Nanobody variants against a putative ThiamineS protein

Target, a putative ThiamineS protein from Desulfovibrionaceae: MKIKVICFGHLGVYLSEGIFLEIPEGSSAGDLPACLGFEPEKVAMYFIGEARVEFDHPLTEGDVVKMFPPITGG

Starting nanobody (VHH): ELQLVESGGGLVQAGGSLTVSCAASGFTSGIEAMGWSRQAPGKERELVAMITRGGIKIYADTVEGRFTISRDNAKNTLYLQMNSLKPEDTAMYYCVAARYIDVDILRNDDNYWGQGTQVTVSG

Structure prediction before any mutation:
């Protein structure tokens, strides 16, 4: 299935454009960091649309997932 | 030593299609991803597409739905099928092999780069 990922802050350099991933059916939001080569603990929050989702939220074709880091400055 | 040789670039009319190829020779030990970067005149290099050792495909938003990356492991060759080409796709296309999965492959000093193949879209 194909989804779009938008990484915020230090999670990614393509903040304004996002990227598209082709991932296995049955993947969840928490599987995305490993697909992009970073640790899941670097993501504090996942959103689909305006709704916060948990790391085990199942993804569907065409989802747009926003990933936000923790506040690292303090 | 890993060597990357691109081919298949050329002049194509807008709306057309082109396949570029990257033949890899030498040792691929420690390569976790391969992909395509491009640079248009006066522009910064940008990621186009990447495929990981595990088979995950990553596409820039600007090419999604039009470009398809694939790899033939038997031939040790990476492909980029480019459809619905636009004048803004005009660039030098570079094959890249990376030791780490990192969508910002342009700053990774451990990467291997080809010499590039020119794609020009007239329209």
């Amino acid at each position: 299935m194909k989804i779009k990922v938008i990484c915020f802050g230090h999670l990614g350099v393509y903040l304004s454009e996002g990227i598209f991933l082709e991932i296995p059916e049955g993947s969840s939001a928490g599987d995305l960091p490993a697909c992009l080569g970073f640790e899941p603990e670097k993501v504090a929050m996942y959103f689909i649309g305006e709704a916060r989702v948990e790391f085990d939220h199942p993804l569907t074709e065409g989802d747009v997932v926003k990933m936000f880091p923790p506040i690292t400055g303090g | 030593e890993l060597q990357l040789v691109e081919s298949g670039g050329g002049l194509v009319q807008a709306g057309g299609s082109l396949t570029v190829s990257c033949a890899a020779s030498g040792f691929t030990s420690g390569i976790e991803a391969m992909g395509w970067s491009r640079q248009a005149p006066g522009k910064e290099r940008e990621l186009v597409a990447m495929i990981t050792r595990g088979g995950i495909k990553i596409y820039a938003d600007t090419v999604e739905g039009r470009f398809t990356i694939s790899r033939d492991n038997a031939k040790n060759t990476l492909y980029l099928q480019m459809n619905s080409l636009k004048p803004e796709d005009t660039a030098m296309y570079y094959c890249v092999a990376a030791r780490y999965i990192d969508v910002d492959i342009l700053r990774n000093d451990d990467n291997y780069w080809g010499q590039g193949t020119q794609v020009t879209v007239s329209g």

The site combines a strand edge with neighboring loops and a helix. In the starting design, binder CDR2 residues K57 and Y59 pair backbone to backbone with target E22 and F20, while framework D61 and E64 form salt bridges with target K4 and K2. CDR3 rests against target V13, Y14, L36 and G37.

All structures and binding effects here are computational predictions, not measurements. Numbering is sequential along each chain and follows no antibody scheme. Each variant edits the working design, the best binder so far, and is compared with it.

1. Edited by I101R+N108E, the binder is predicted to bind about as strongly. Binder I101 touches target L36 and G37, whereas arginine keeps only G37. Binder position 108 makes no lasting contact with either side chain. The starting sequence remains the working design.

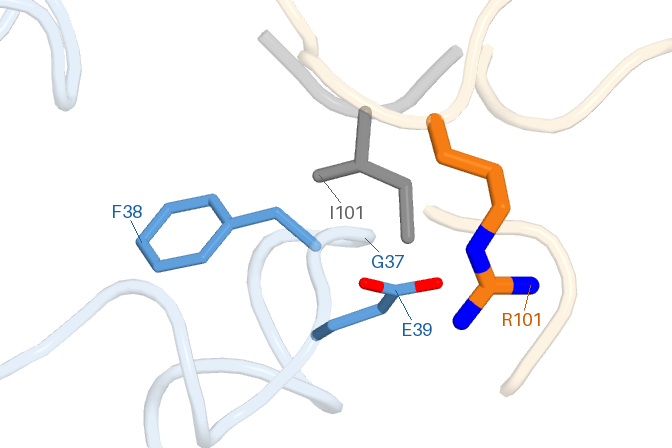
I101R near target G37, F38 and E39, with the old binder laid onto the new pose, the old side chain gray, the new one orange and target residues blue. Here and below, any dashes link polar atoms that lie close in one sampled model; some don't hold up in repeat predictions, and the text doesn't count them.

2. If the binder undergoes Y59N+V103D, the complex is expected to form less readily. Binder Y59 pairs with target F20, and V103 lies against target Y14 and hydrogen-bonds to it. The variant cannot be placed reliably, so its contacts are unknown. Burying aspartate in place of valine may be costly, but the two edits cannot be separated. Neither is kept.

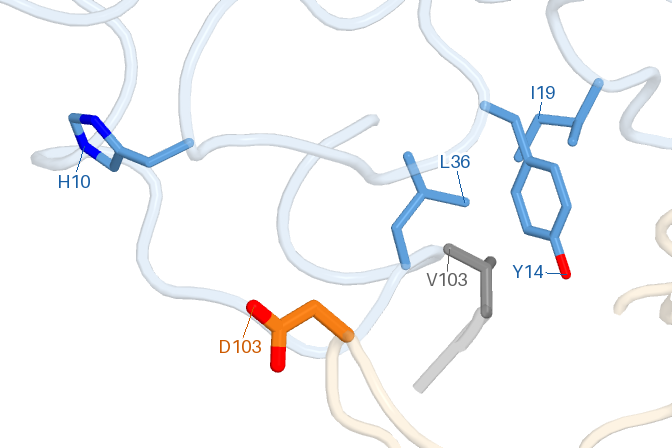
V103D near target H10, Y14, I19 and L36, with the variant laid onto the earlier design's pose.

3. Taken on its own, K57D is predicted to disfavor binding strongly. Binder K57 both pairs with the backbone of target E22 and rests against that residue. No dependable pose emerges for D57, though repulsion between two carboxylates is a plausible cause. K57 stays.

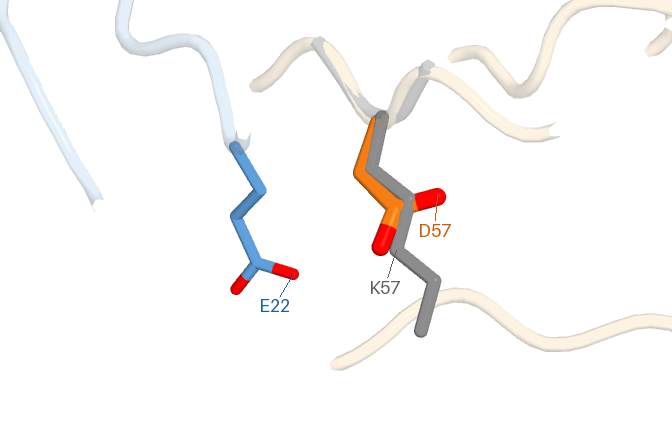
K57D beside target E22, with the variant laid onto the earlier design's pose.

4. If D104N+L106F is made, predicted binding is better. Binder D104 sits against target V13, while N104 only grazes the target loop from L11 to Y14. Neither residue at binder position 106 holds a steady contact in this model. Removing a charge beside a largely nonpolar loop may help, but the contacts do not explain the gain. Both edits enter the working design.

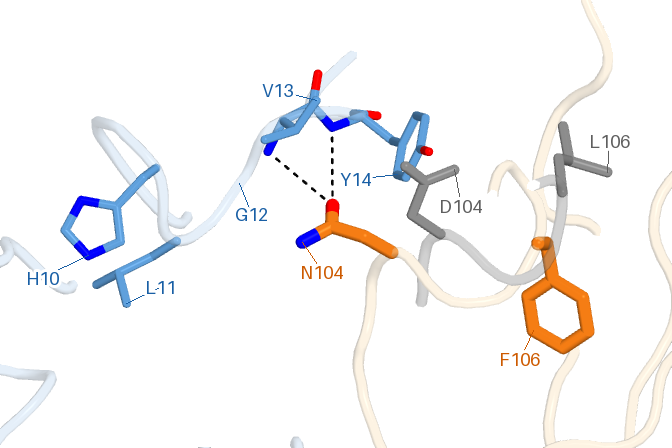
D104N+L106F beside the target loop from H10 to Y14.

5. With I101W in place, the binder is now predicted to bind more readily. Tryptophan keeps isoleucine's packing against target L36 and G37 and adds a hydrogen bond to the backbone of target C35. The indole offers both a broad face and an NH donor, which may suit this helix end. The edit is carried forward.

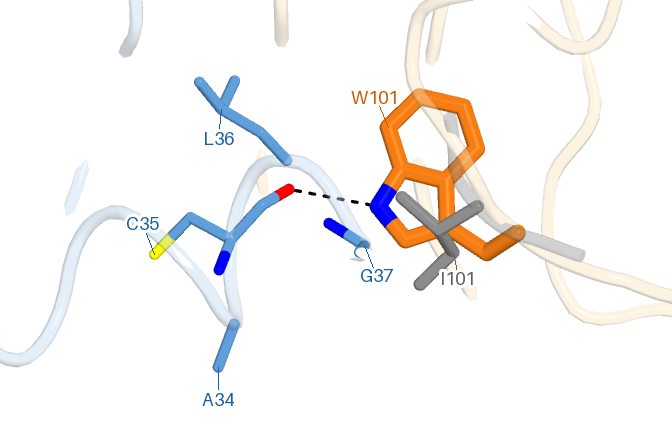
I101W beside target A34, C35, L36 and G37.

6. Edited by W101L+F106W, the binder is expected to bind far less strongly. L101 retains target G37 but loses target L36 and the C35 hydrogen bond. Binder F106 lies against target Y14 in the working design, whereas W106 finds no stable partner. Binder Y59 and E64 also lose packing against target E22 and K2, respectively. Either edit could be responsible, and both are dropped.

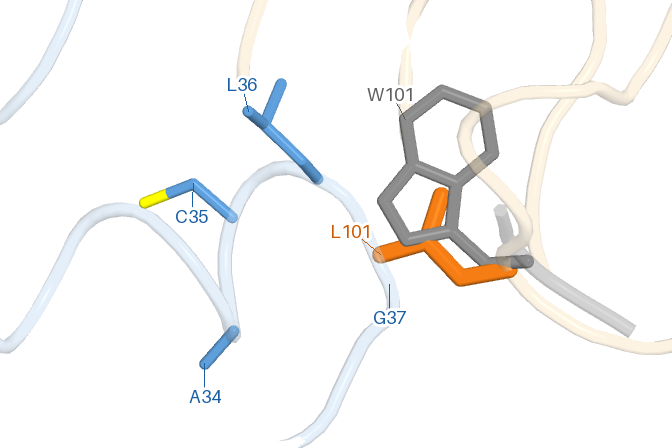
W101L beside target A34, C35, L36 and G37.

7. If the binder undergoes N104I, the complex is predicted to form less readily. N104 brushes target L11, G12, V13 and F38. Isoleucine settles against L11, but binder V103 loses its contact with target F38. The branched side chain may gain its own contact at the expense of its neighbor's fit. N104 stays.

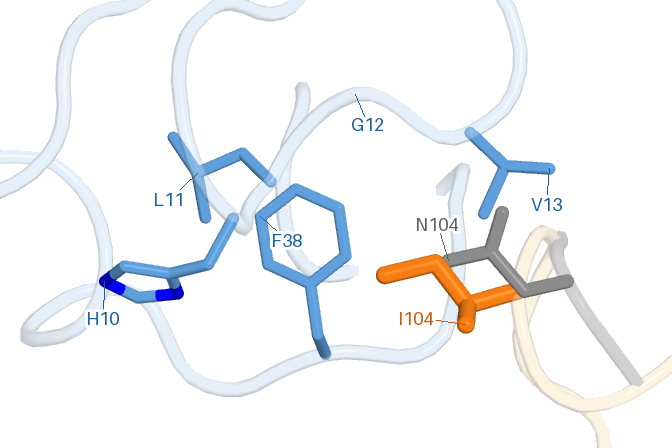
N104I among target H10, L11, G12, V13 and F38.

8. Taken together, Y59D+W101S+D102G is computed to disfavor binding strongly. The edits remove two aromatic binder side chains: Y59, against target E22, and W101, against target L36 and G37. Binder D102 makes only glancing contacts. The variant has no reliable pose, so lost packing, repulsion from target E22 and a looser CDR3 are only possible explanations. The working design is unchanged.

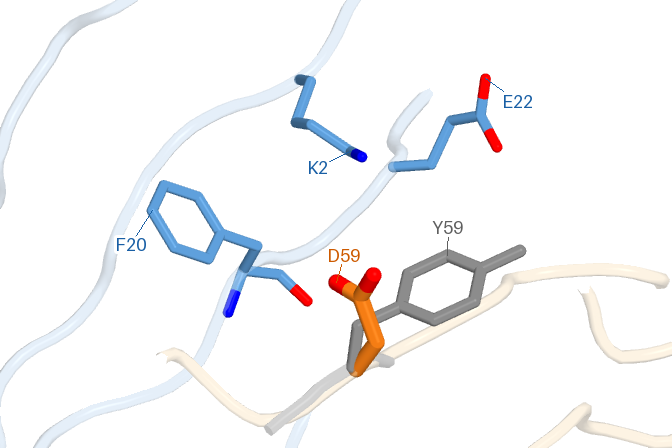
Y59D near target K2, F20 and E22.

9. If D102S is made, binding is expected to be better. Aspartate and serine both just skim target L36, G37 and F38, so the contacts do not account for the difference. A small, neutral residue may be easier to accommodate beside binder W101. S102 joins the working design.

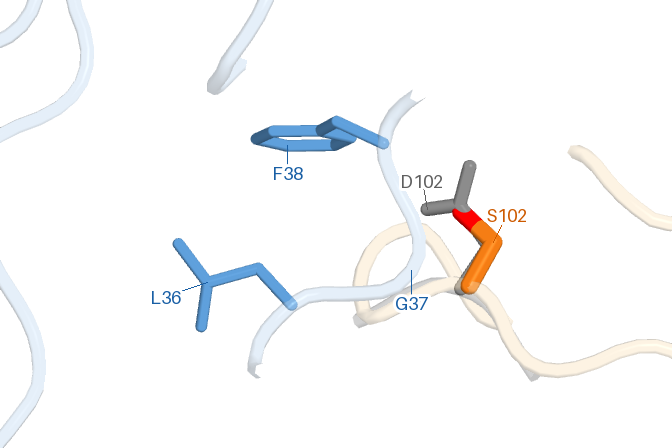
D102S near target L36, G37 and F38.

10. With W101I, the binder is now predicted to bind far less readily. Isoleucine still meets target L36 and G37, but its side chain cannot hydrogen-bond to target C35. Binder V103 also loses its backbone bond to target L36 and its packing against L36 and F38. In this background, tryptophan seems to help seat the adjoining stretch of CDR3, and it is retained.

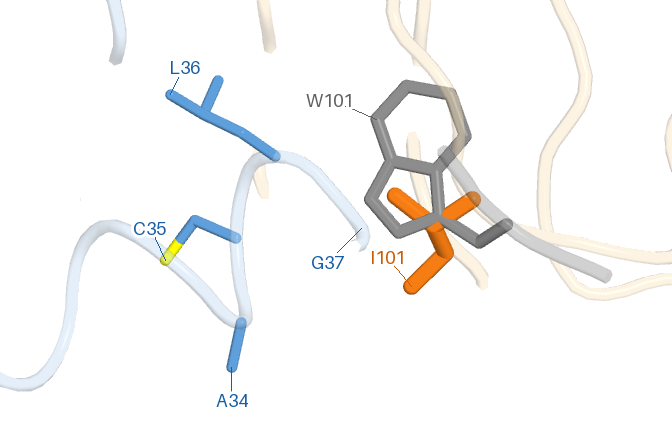
W101I beside target A34, C35, L36 and G37.

11. Edited by A98Q+W101I+S102D, the binder is predicted to bind more strongly. The hydrogen bond to target C35 disappears again, binder position 102 remains peripheral, and neither A98 nor Q98 steadily touches the target. Elsewhere, binder I56 gains contact with target P24. This sequence differs from variant 4 only by A98Q and ranks above it, which points to glutamine as the helpful change, perhaps through the shape of CDR3. All three edits are carried forward.

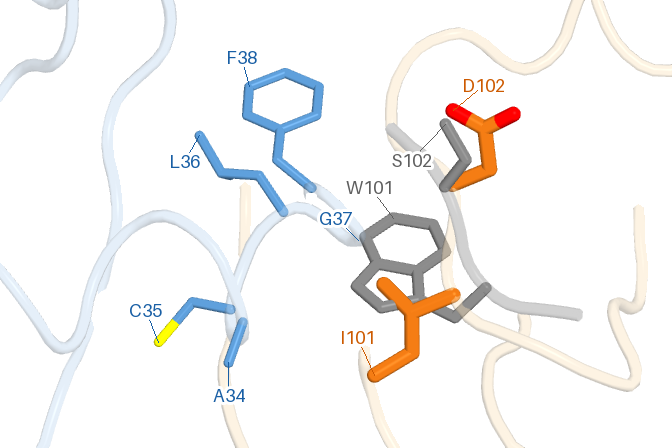
W101I+S102D beside target residues A34 to F38.

12. If the binder undergoes F106L, the complex is expected to form less readily. Both side chains reach target Y14. Binder V103 gains target I19, while binder I58 loses target L21. A phenyl ring may fit the tyrosine better than leucine does, and this single edit suggests that F106 contributes to the gain in variant 4. F106 stays.

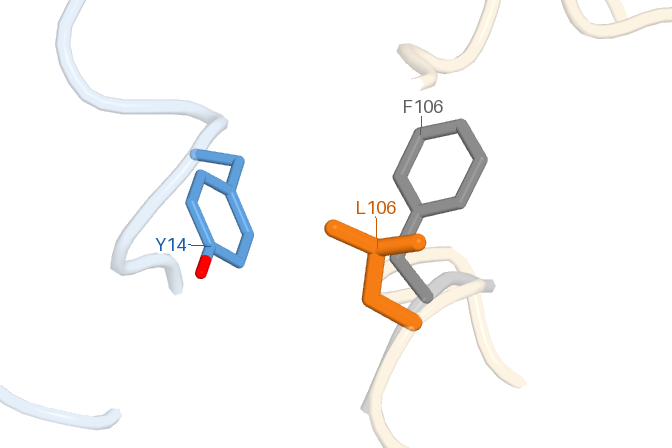
F106L beside target Y14.

13. Taken on its own, K57T is predicted to disfavor binding strongly. Threonine preserves the backbone bond with target E22 but no longer packs against it. Binder I58 loses target L21, and binder R107 loses target Y14. Alongside variant 3, this suggests that backbone pairing is not enough and that lysine's length, positive charge or both matter beside the glutamate. The edit is dropped.

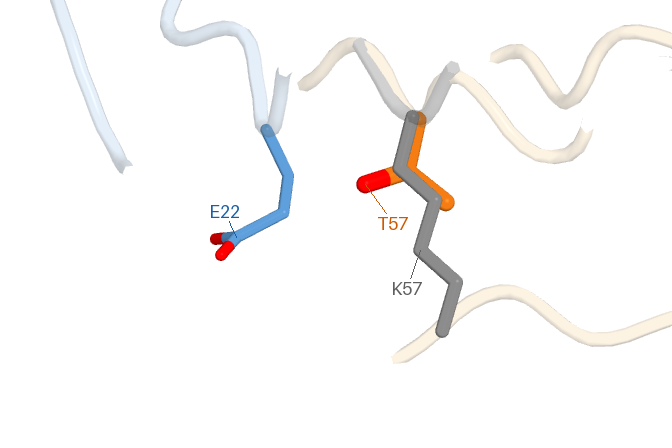
K57T beside target E22.

14. If Y59L+I101Y is made, predicted binding is poorer. L59 keeps the backbone bond to target F20 but loses contact with target E22. Y101 retains target L36 and G37, adding packing and a hydrogen bond at C35. The binder framework gains contacts with target L15 and G18, yet binder I56 loses target I23 and P24, and R107 loses target Y14. The losses may outweigh the gains, though neither edit is tested alone. Neither is kept.

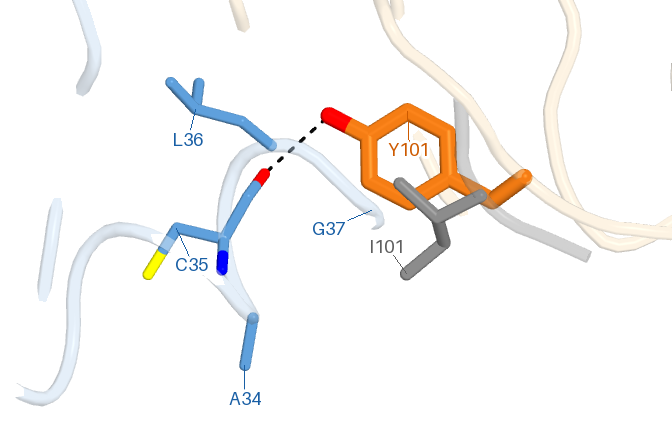
I101Y beside target A34, C35, L36 and G37.

15. With I56R+D102N, the binder is now expected to bind far less readily. I56 nestles against target I23, P24 and C35. Arginine keeps only C35 of these and hydrogen-bonds to the backbone of target E22, while binder K57 loses its hold on E22 and I58 loses target L21. N102 remains marginal, and the framework gains contacts with target Y14, L15 and G18. A long, charged residue on this nonpolar patch plausibly disturbs the strand pairing, although D102N may contribute. Both edits are dropped.

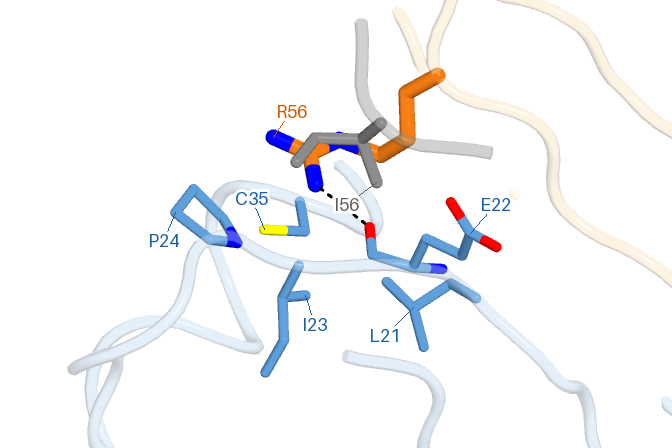
I56R among target L21, E22, I23, P24 and C35.

16. If the binder undergoes I58M+V103L+R107V, the complex is predicted to form less readily. M58 covers target I19 and L21 as isoleucine does. L103 keeps target L15 but gives up F38 and both the packing and backbone bond at L36. V107 loses arginine's hydrogen bond to the target H10 backbone and its contact with Y14. The losses cluster in CDR3, but no edit is isolated. The working design stands.

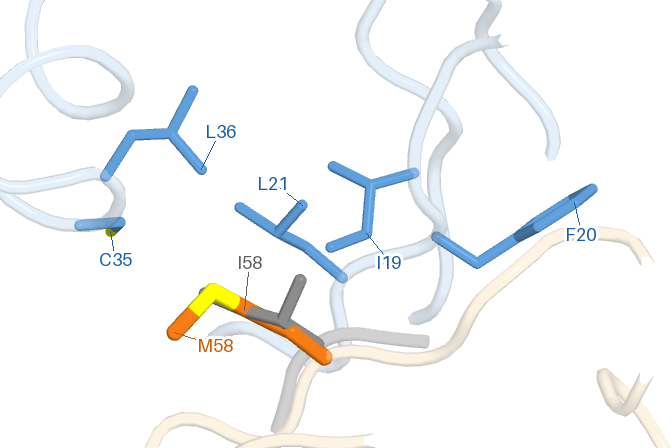
I58M near target I19, F20, L21, C35 and L36.

17. Taken together, D102V+F106L is computed to disfavor binding. V102 loses aspartate's faint contact with target L36 and G37, and L106 leaves target Y14. Binder N104 and R107 pick up target V13, but V103 loses target L15, F38 and the L36 backbone bond. F106L is already unfavorable alone, so the role of D102V is unclear. Neither edit is kept.

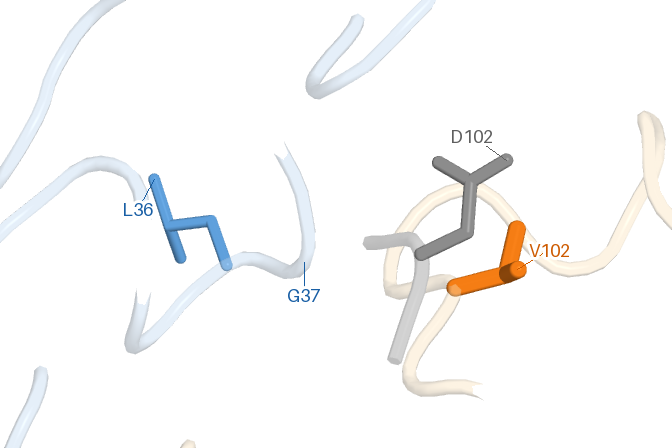
D102V near target L36 and G37.

18. If I101P+V103P+R107N is made, binding is expected to be far poorer. P101 and P103 only graze target G37 and L36, respectively, and N107 loses target H10 and Y14. Binder N104 trades its bond to the target L11 backbone for packing against Y14. Proline restricts the backbone and lacks an amide hydrogen, which could explain the lost bond between binder position 103 and target L36. The individual effects are unresolved, and all three edits are dropped.

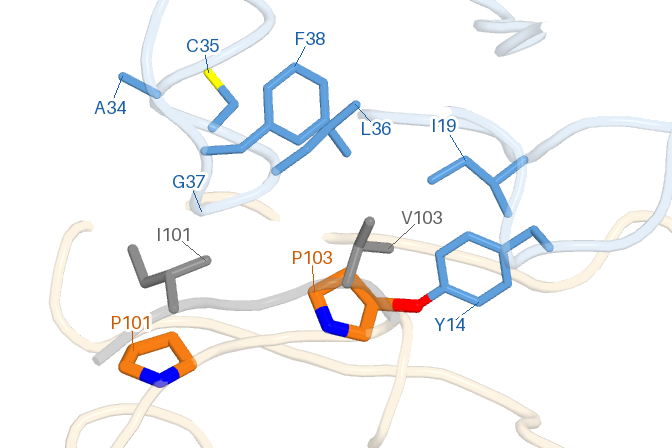
I101P+V103P near target Y14, I19 and residues A34 to F38.

The best design overall is variant 11. It carries A98Q+D104N+L106F relative to the start and is predicted to bind far better, with a confidently modelled interface.

Final sequence: ELQLVESGGGLVQAGGSLTVSCAASGFTSGIEAMGWSRQAPGKERELVAMITRGGIKIYADTVEGRFTISRDNAKNTLYLQMNSLKPEDTAMYYCVAQRYIDVNIFRNDDNYWGQGTQVTVSG

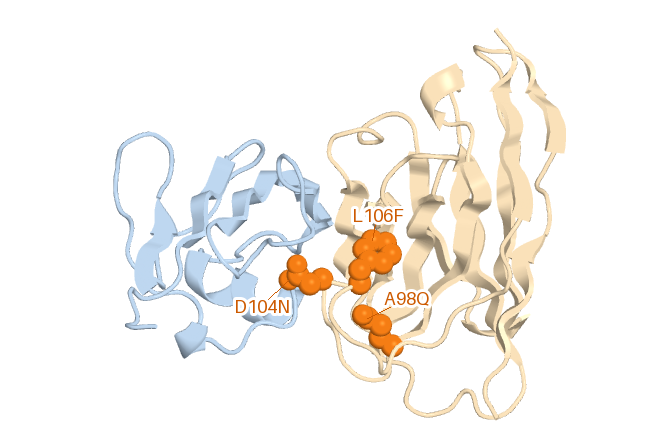
The whole final complex, with the target pale blue, the binder pale orange and side chains that differ from the start shown as orange spheres.

The predictions favor a binder whose CDR2 pairs with the target strand at F20 and E22. That arrangement uses nonpolar I56 against target I23, P24 and C35, long and positive K57 beside target E22, nonpolar I58 over target I19 and L21, and aromatic Y59. Acidic binder D61 and E64 complement target K4 and K2, although no variant edits them.

In CDR3, the predictions favor compact V103 against target L15, L36 and F38, neutral polar N104 by the target L11 backbone, and F106 and R107 against target Y14. Binder Q98 appears to help indirectly. Binder position 101 suits a hydrophobic side chain covering target L36 and G37: tryptophan outranks isoleucine alongside A98, but is untested with Q98.

The clearest things to avoid are aspartate or threonine at binder position 57, isoleucine at 104 and leucine at 106. Arginine at 56, replacements for Y59, V103 or R107, and prolines at 101 and 103 also accompany weaker predicted binding, though they are tested only in combination with other edits.